The target is a YbaK/aminoacyl-tRNA synthetase-associated domain-containing protein: MEVFEEIRKRLASKGIPFKTMTHEPVFTSEEAARVRGTTLESGAKAMVLRSGGKFYMFVISAAKKIDMRKAKKILGTKSLSFATPEEVFQNCHCEIGAVPPFGDLFGLEVFVDESVAGQETMNFNAGRHDTSMQMESKDYLKVVKHRLSSFSE

The starting binder is a 124-residue nanobody: QVKLEESGGGLVQAGGSLRLSCAASERIQRGSIMAWFRQAPGAEREFVAVITWLSGTTYYADSVKGRFTISRDNAKVTVYLQMNNLKREDTAVYFCAVGDTNDFDVKPENFDYWGQGTQVTVSS

Modelled complex:
Amino acid sequence: MEVFEEIRKRLASKGIPFKTMTHEPVFTSEEAARVRGTTLESGAKAMVLRSGGKFYMFVISAAKKIDMRKAKKILGTKSLSFATPEEVFQNCHCEIGAVPPFGDLFGLEVFVDESVAGQETMNFNAGRHDTSMQMESKDYLKVVKHRLSSFSE
Amino acid sequence: QVKLEESGGGLVQAGGSLRLSCAASERIQRGSIMAWFRQAPGAEREFVAVITWLSGTTYYADSVKGRFTISRDNAKVTVYLQMNNLKREDTAVYFCAVGDTNDFDVKPENFDYWGQGTQVTVSS
């Protein structure tokens, strides 16, 4: 699966505006914001979590941290951990840090934090550390099957 | 659990070169990233260089760009840091680390496996 192309095709087929950018590889949210020329808050991180042999995607602003207690309550579970790098690769076909917030392409249930929904635009890595995509948050919430929640610290 | 062993540190004159090695005790997961950090006395650990294990994508701190090269040998399960044109400000303990978080950020708190560190001292 070529993750970037699958996202681009979905957005294009639905007539949703987006921008793409190729840049030097970035490995922090601050670096990503710098090369994109965007705010830290508008960065979106897709975090893959595991509970009971099942995987979930939690999408949060780059300026926030996931609150694991809140995430456990949302899932109704006492056991929740981050997926390992091998598990991320097998589910999403991406290296850690490059996962885009399109978990439904990977068969993952997607939870979106209010910190993302509160931004006018969102910016994310699109399957590679050197490739970013930008779109309106309202359009993202319409095109990606998700549950809107609150799980930031 | 992965254990990391750094080697290759030492005393070197400014303008000189050193090559650090970091051997891992077992196979590195495909989606992992590996990094070098350094810590000068009284300072916080700072990022130096990163390489993705599978694709070999690299990135460097501005202060070392053009002088340092990170590489890996998947078969030997080893990461290297070639350090050229060394400066006094490169003096630090250098740490190898493996990231197993799926967080975007390459920061010290996102790495669970660390080597003991190897001292690099650059004399003027």

Numbering is sequential along each chain rather than by an antibody scheme. The site combines exposed hydrophobic target residues (Phe27, Pro85, Phe89, Ile96) with charged ones (Glu30, Glu31, Lys45, Glu86, Glu95). The binder's CDR1 lies near Glu86, its CDR2 near Phe27 and Glu95, and its CDR3 near Ser29 and Lys45. All structures, and all verdicts on whether binding rises, falls or holds, are computed rather than measured. Each candidate is made from and compared with the parent, the best design up to that point.

With aspartate in place of the binder's Arg30, predicted affinity moves downward. In the parent, this CDR1 arginine forms a salt bridge with target Glu86 and rests against Phe89. The candidate has no reliable pose, but a short, negative side chain beside a glutamate plausibly turns attraction into repulsion.

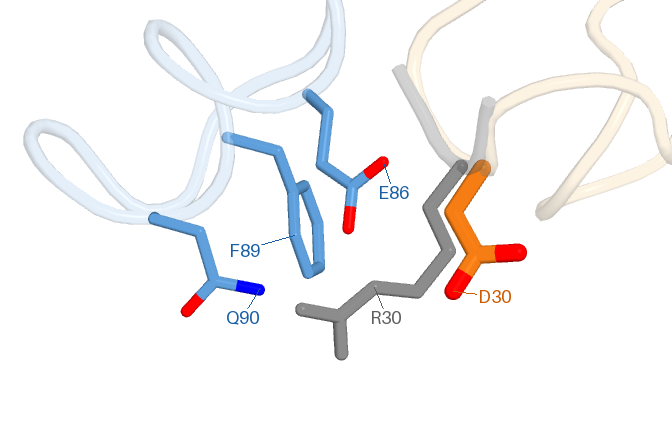
Aspartate in place of Arg30 near target Glu86, Phe89 and Gln90, with the old side chain gray, the new one orange and target residues blue. In every panel, a dashed line is a polar contact in that particular model; a bond that most other predictions lack is treated as absent in the text.

Histidine in place of Thr52, tyrosine in place of Asp100, lysine in place of Asp103 and histidine in place of Phe104 in the binder greatly weaken predicted binding. In the parent, Thr52 hydrogen-bonds to target Glu95, Asp100 touches Pro85, Asp103 pairs with Lys45, and Phe104 lies among Phe27, Lys45 and Gly97. The charge reversal facing Lys45 is one suspect, though the mutations cannot be separated and the new pose is uncertain.

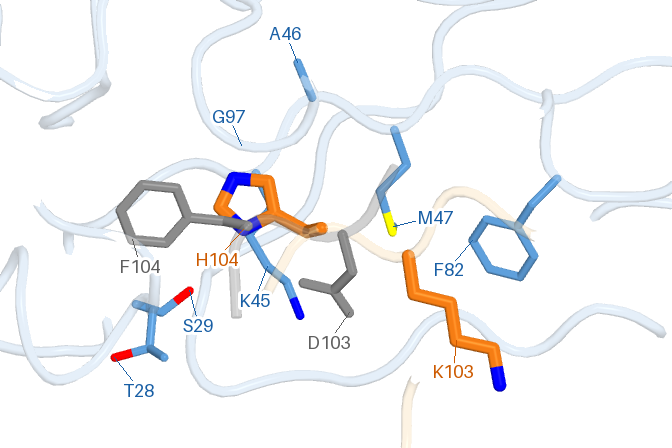
Histidine in place of Phe104 and lysine in place of Asp103, near target Lys45, Met47 and Gly97.

Glycine in place of the binder's Ser32 gives essentially no change in predicted binding. Both residues only graze target Pro85, so the serine hydroxyl appears to contribute little. The parent is retained.

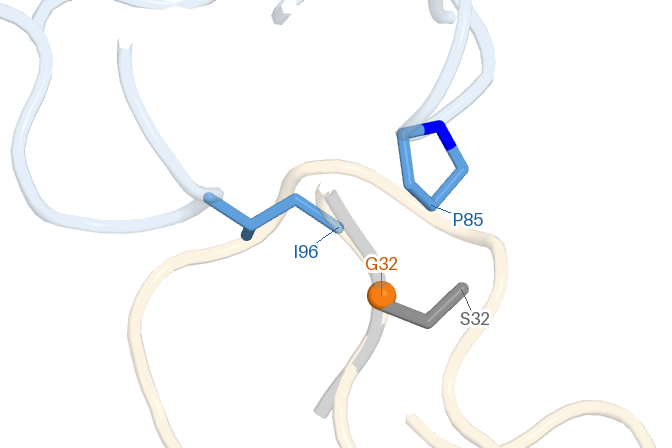
Glycine in place of Ser32, beside target Pro85 and Ile96.

Versus the parent, the candidate with lysine in place of Thr52, asparagine in place of Ser55, valine in place of Thr57 and glutamine in place of Phe104 is predicted to be much the weaker binder. No dependable pose emerges. The parent's Thr52 and Ser55 both hydrogen-bond to target Glu95, and Thr57 touches Pro25. Disturbing that compact polar arrangement while removing the aromatic ring at 104 may explain the loss.

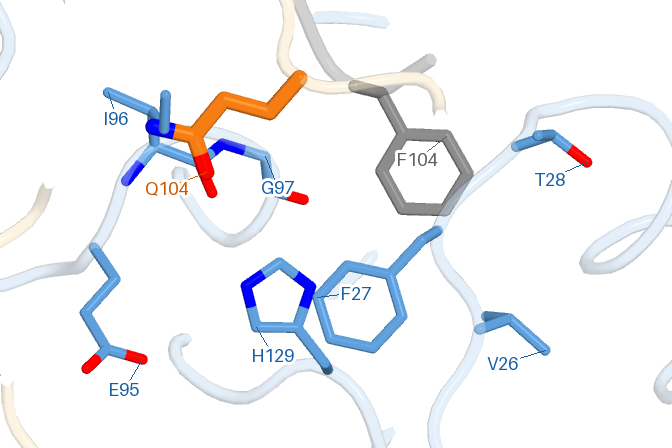
Glutamine in place of Phe104, overlaid on the parent's pose near target Phe27, Ile96 and Gly97.

With methionine in place of Ser32, histidine in place of Ser55, phenylalanine in place of Asp100 and valine in place of Asn102, the binder's computed affinity drops sharply. The mutations replace Ser55, a partner of target Glu95, and Asn102, which hydrogen-bonds to the backbone of target Val48. The added bulk may crowd the interface, but the complex is too uncertain to show this.

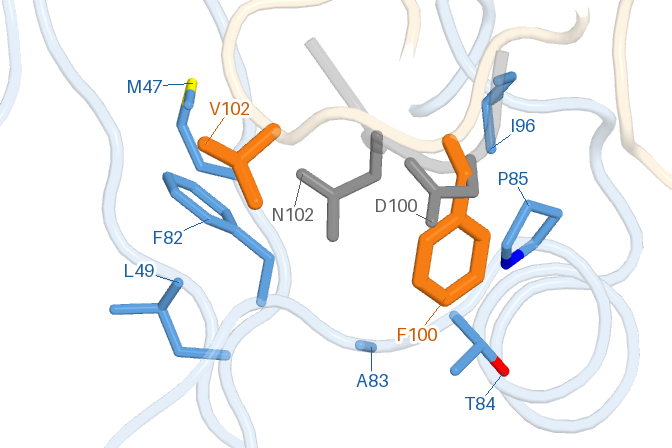
Valine in place of Asn102 and phenylalanine in place of Asp100, overlaid on the parent's pose near target Phe82, Pro85 and Ile96.

Across CDR1 and CDR3, lysine in place of Gly31, tyrosine in place of Asp103, isoleucine in place of Phe104 and isoleucine in place of Val106 markedly weaken modelled binding. The parent's Gly31 and Val106 form backbone hydrogen bonds with target Ile96 and Phe27, respectively. A lysine may not fit where glycine approaches so closely, and tyrosine cannot keep the salt bridge to target Lys45. With no trustworthy pose, the cause stays open.

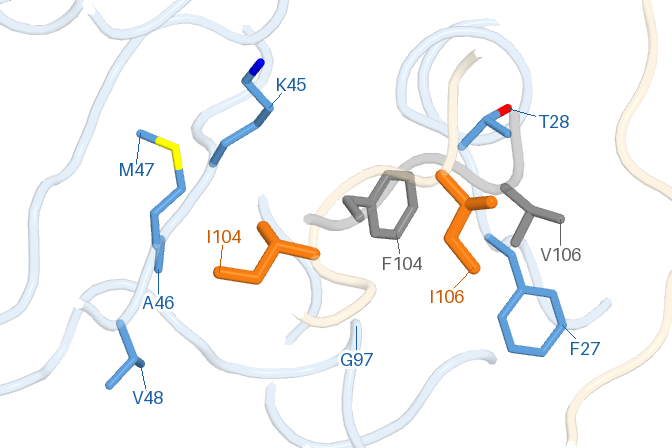
Isoleucine in place of both Phe104 and Val106, near target Phe27, Lys45 and Met47.

Tyrosine in place of the binder's Phe104 yields about the same predicted binding. The ring stays against target Lys45 and Gly97, exchanging contact with Phe27, Thr28 and Ser29 for contact with Ile96. Either aromatic residue seems to suit this surface, and the parent keeps phenylalanine.

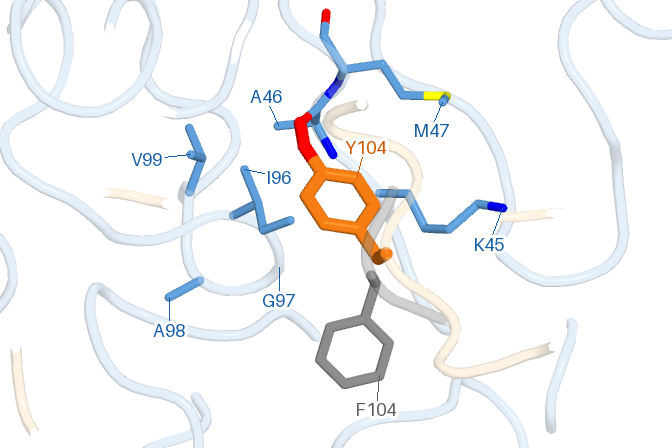
Tyrosine in place of Phe104, beside target Lys45, Ile96 and Gly97.

Against the parent, the candidate with phenylalanine in place of Ile33, glycine in place of both Thr101 and Asn102, and isoleucine in place of Val106 is predicted to be much the stronger binder. Its Phe33 rests on target Ile96, while Ile106 preserves the packing and backbone hydrogen bond with target Phe27. The glycines touch the target only lightly, and the hydrogen bond to target Val48 disappears. The contacts do not explain so large a gain, although the glycines may let CDR3 settle with less strain. All four mutations carry forward in the new parent.

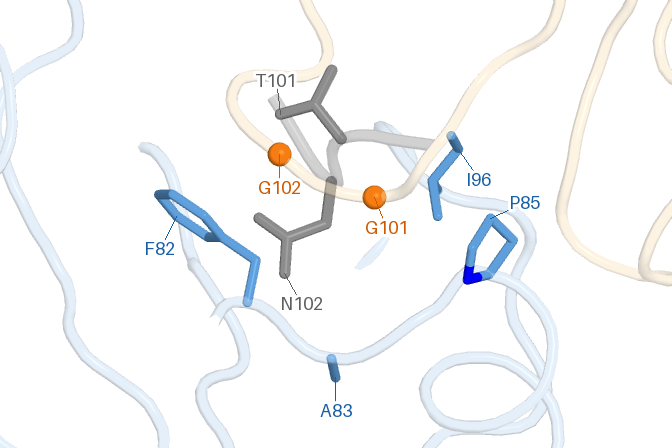
Glycine in place of Thr101 and Asn102 near target Phe82, Pro85 and Ile96, with the old binder overlaid on the new pose.

With leucine in place of the binder's Gln29, predicted affinity falls steeply. The glutamine hydrogen-bonds to target Thr84 and the backbone of Glu86, and lies against Pro85. Leucine has no polar group to do the same and merely brushes Glu86. The nearby backbone bond from binder Gly31 to target Ile96 also goes, suggesting that Gln29 helps seat CDR1.

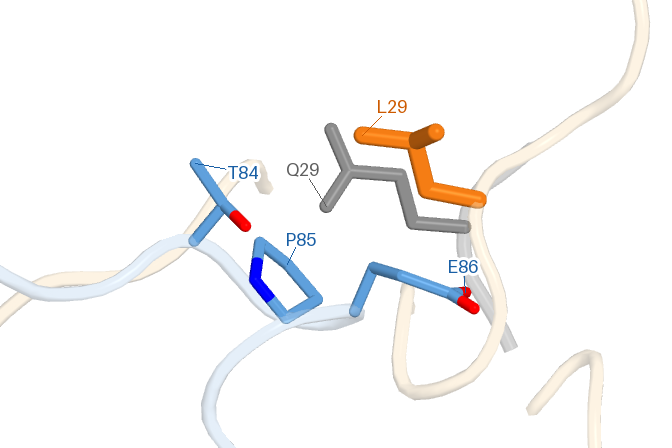
Leucine in place of Gln29, beside target Thr84, Pro85 and Glu86.

Leucine in place of both Gly31 and Ser32, glycine in place of Asp103 and serine in place of Phe104 in the binder severely weaken computed binding. The candidate cannot be placed with confidence. It adds bulk where CDR1 runs close to target Pro85 and Ile96, and strips CDR3 of the acid facing Lys45 and the ring over Gly97. Either change could be responsible.

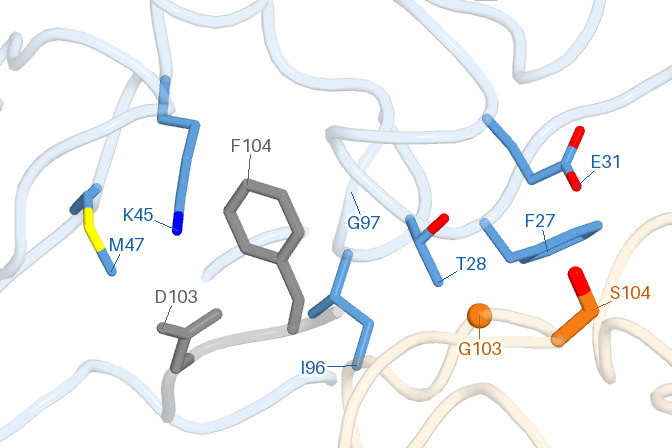
Serine in place of Phe104 and glycine in place of Asp103, overlaid on the parent's pose near target Lys45, Ile96 and Gly97.

Arginine in place of Thr52, lysine in place of Ser55, leucine in place of Asp103 and arginine in place of Asp105 give a far worse binder in the prediction. The parent uses these positions for hydrogen bonds to target Glu95 and Ser29 and the salt bridge to Lys45. Positive charges might seem suited to target Glu95 and Glu30, but long side chains may not reproduce the geometry of short ones. The pose remains unresolved.

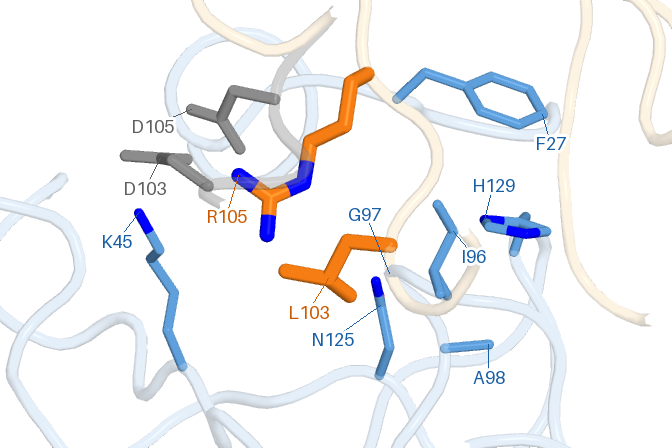
Arginine in place of Asp105 and leucine in place of Asp103, overlaid on the parent's pose near target Phe27, Lys45 and His129.

Relative to the parent, the candidate with isoleucine in place of Gly99 is expected to be the stronger binder. This CDR3 glycine scarcely reaches target Ile96, whereas isoleucine packs against it. The binder's Phe33 also gains contact with target Phe27 and His129, and Thr57 with Phe27. Filling a gap beside a hydrophobic residue is the likely benefit, and this candidate becomes the parent.

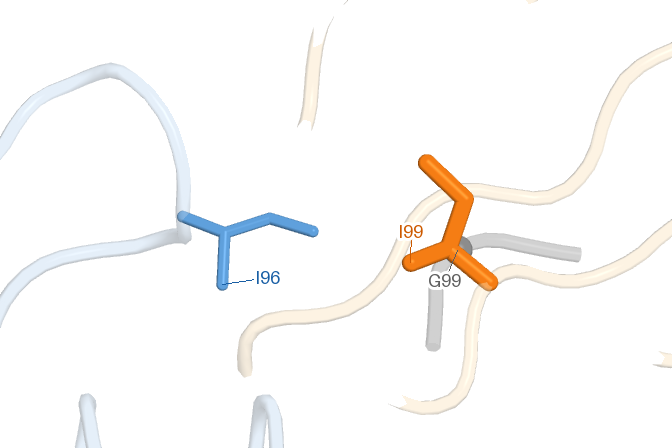
Isoleucine in place of Gly99, beside target Ile96.

With isoleucine in place of Gln29, tryptophan in place of Ser32, aspartate in place of Tyr59 and histidine in place of Asp105, the binder's modelled affinity moves far downward. No credible pose results. The parent's Tyr59 hydrogen-bonds to target Glu31, which aspartate would tend to repel, and its Asp105 engages target Ser29 and Lys45. Losing the Gln29 amide may also matter, as the leucine candidate suggests.

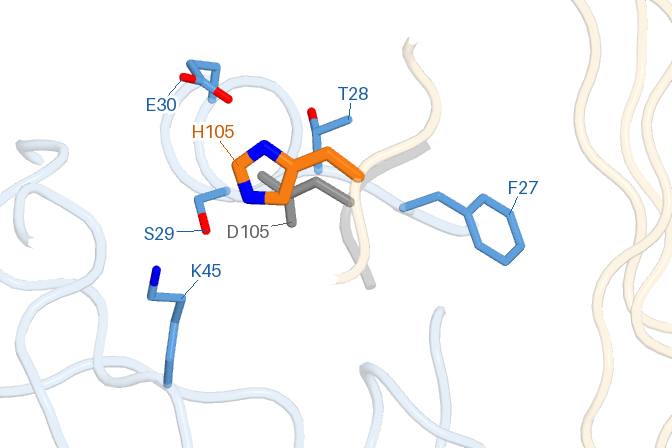
Histidine in place of Asp105, near target Ser29, Glu30 and Lys45.

In CDR2 and CDR3, valine in place of Thr52, tyrosine in place of Thr58, glutamate in place of Asp103 and leucine in place of Ile106 substantially weaken predicted binding. Glu103 keeps the salt bridge to target Lys45, and Leu106 keeps its hold on Phe27. Val52, however, loses the hydrogen bond to target Glu95 and the contact with Phe27, while Tyr58 finds no lasting partner. The unmutated Gln29 also loses its hydrogen bonds to target Thr84 and Glu86, so the damage may extend across the interface.

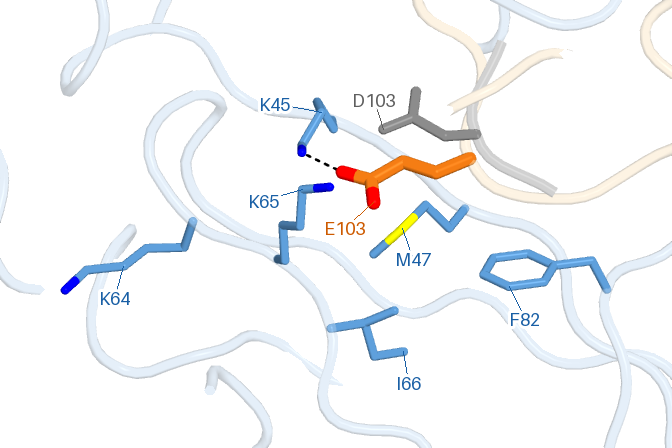
Glutamate in place of Asp103, near target Lys45, Met47 and Phe82.

Leucine in place of the binder's Asp100 makes a worse predicted binder. Both side chains only skim target Thr84 and Pro85, so the hydrophobic residue adds little packing. Binder Phe33 loses contact with target His129, but the contacts offer no clear explanation.

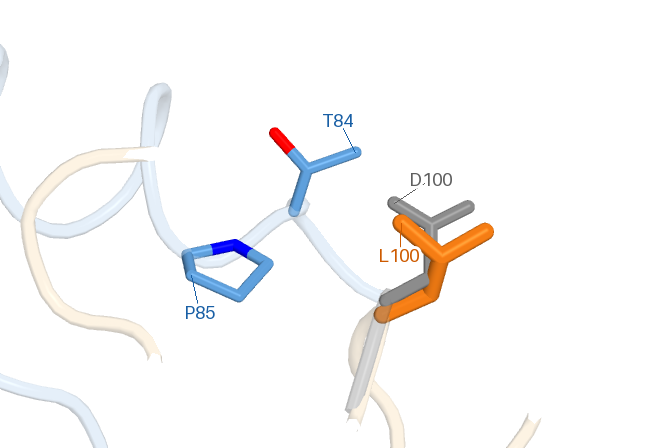
Leucine in place of Asp100, beside target Thr84 and Pro85.

Versus the parent, the candidate with tyrosine in place of Phe33, aspartate in place of Tyr59, asparagine in place of Asp103 and isoleucine in place of Phe104 is computed to be by far the weaker binder. Tyr33 adds a hydrogen bond to the backbone of target Ile96, but Asp59 puts a negative charge near Glu31. Both Asn103 and the unmutated Asp105 lack the parent's salt bridges to target Lys45, and Ile104 touches only Ile96. These losses probably outweigh the new bond.

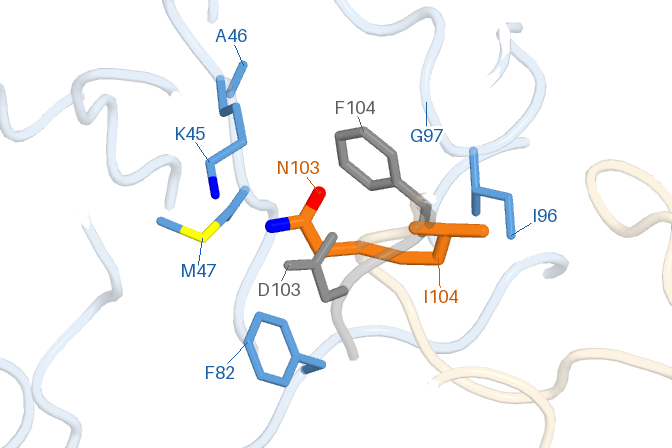
Isoleucine in place of Phe104 and asparagine in place of Asp103, near target Lys45, Met47 and Ile96.

The best design overall carries Phe33, Ile99, Gly101, Gly102 and Ile106. It has a confidently modelled interface and is predicted to bind far better than the starting nanobody: QVKLEESGGGLVQAGGSLRLSCAASERIQRGSFMAWFRQAPGAEREFVAVITWLSGTTYYADSVKGRFTISRDNAKVTVYLQMNNLKREDTAVYFCAVIDGGDFDIKPENFDYWGQGTQVTVSS

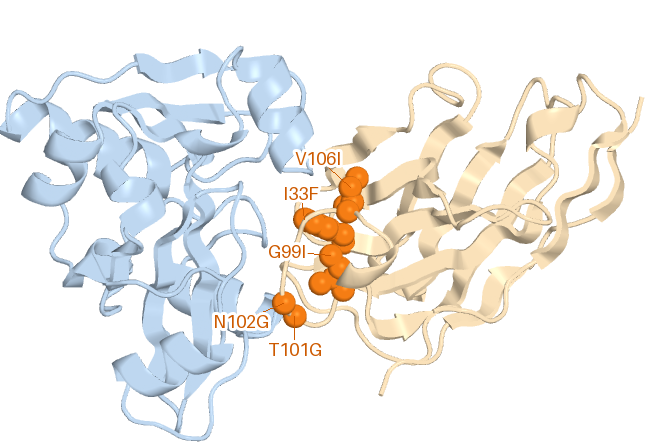
The final complex, with the target pale blue, the binder pale orange and side chains that differ from the start as orange spheres.

The predictions favor a binder that covers target Phe27 and Ile96 with hydrophobic side chains, here Phe33, Ile99 and Ile106, with phenylalanine or tyrosine at 104 over Gly97. Glycines at 101 and 102 accompany the largest gain, although their own contribution is not isolated. Around this core, single mutations support the binder's Gln29 amide at target Thr84 and Glu86, and its Arg30 positive charge at Glu86.

Combined mutations give less direct support for keeping Gly31 against target Ile96, small hydroxyl residues at 52 and 55 for Glu95, Tyr59 for Glu31, and acids at 103 and 105 for Lys45. The predictions disfavor acids facing the target's glutamates, hydrophobic replacements for Gln29 or Asp100, and changing several established polar contacts at once.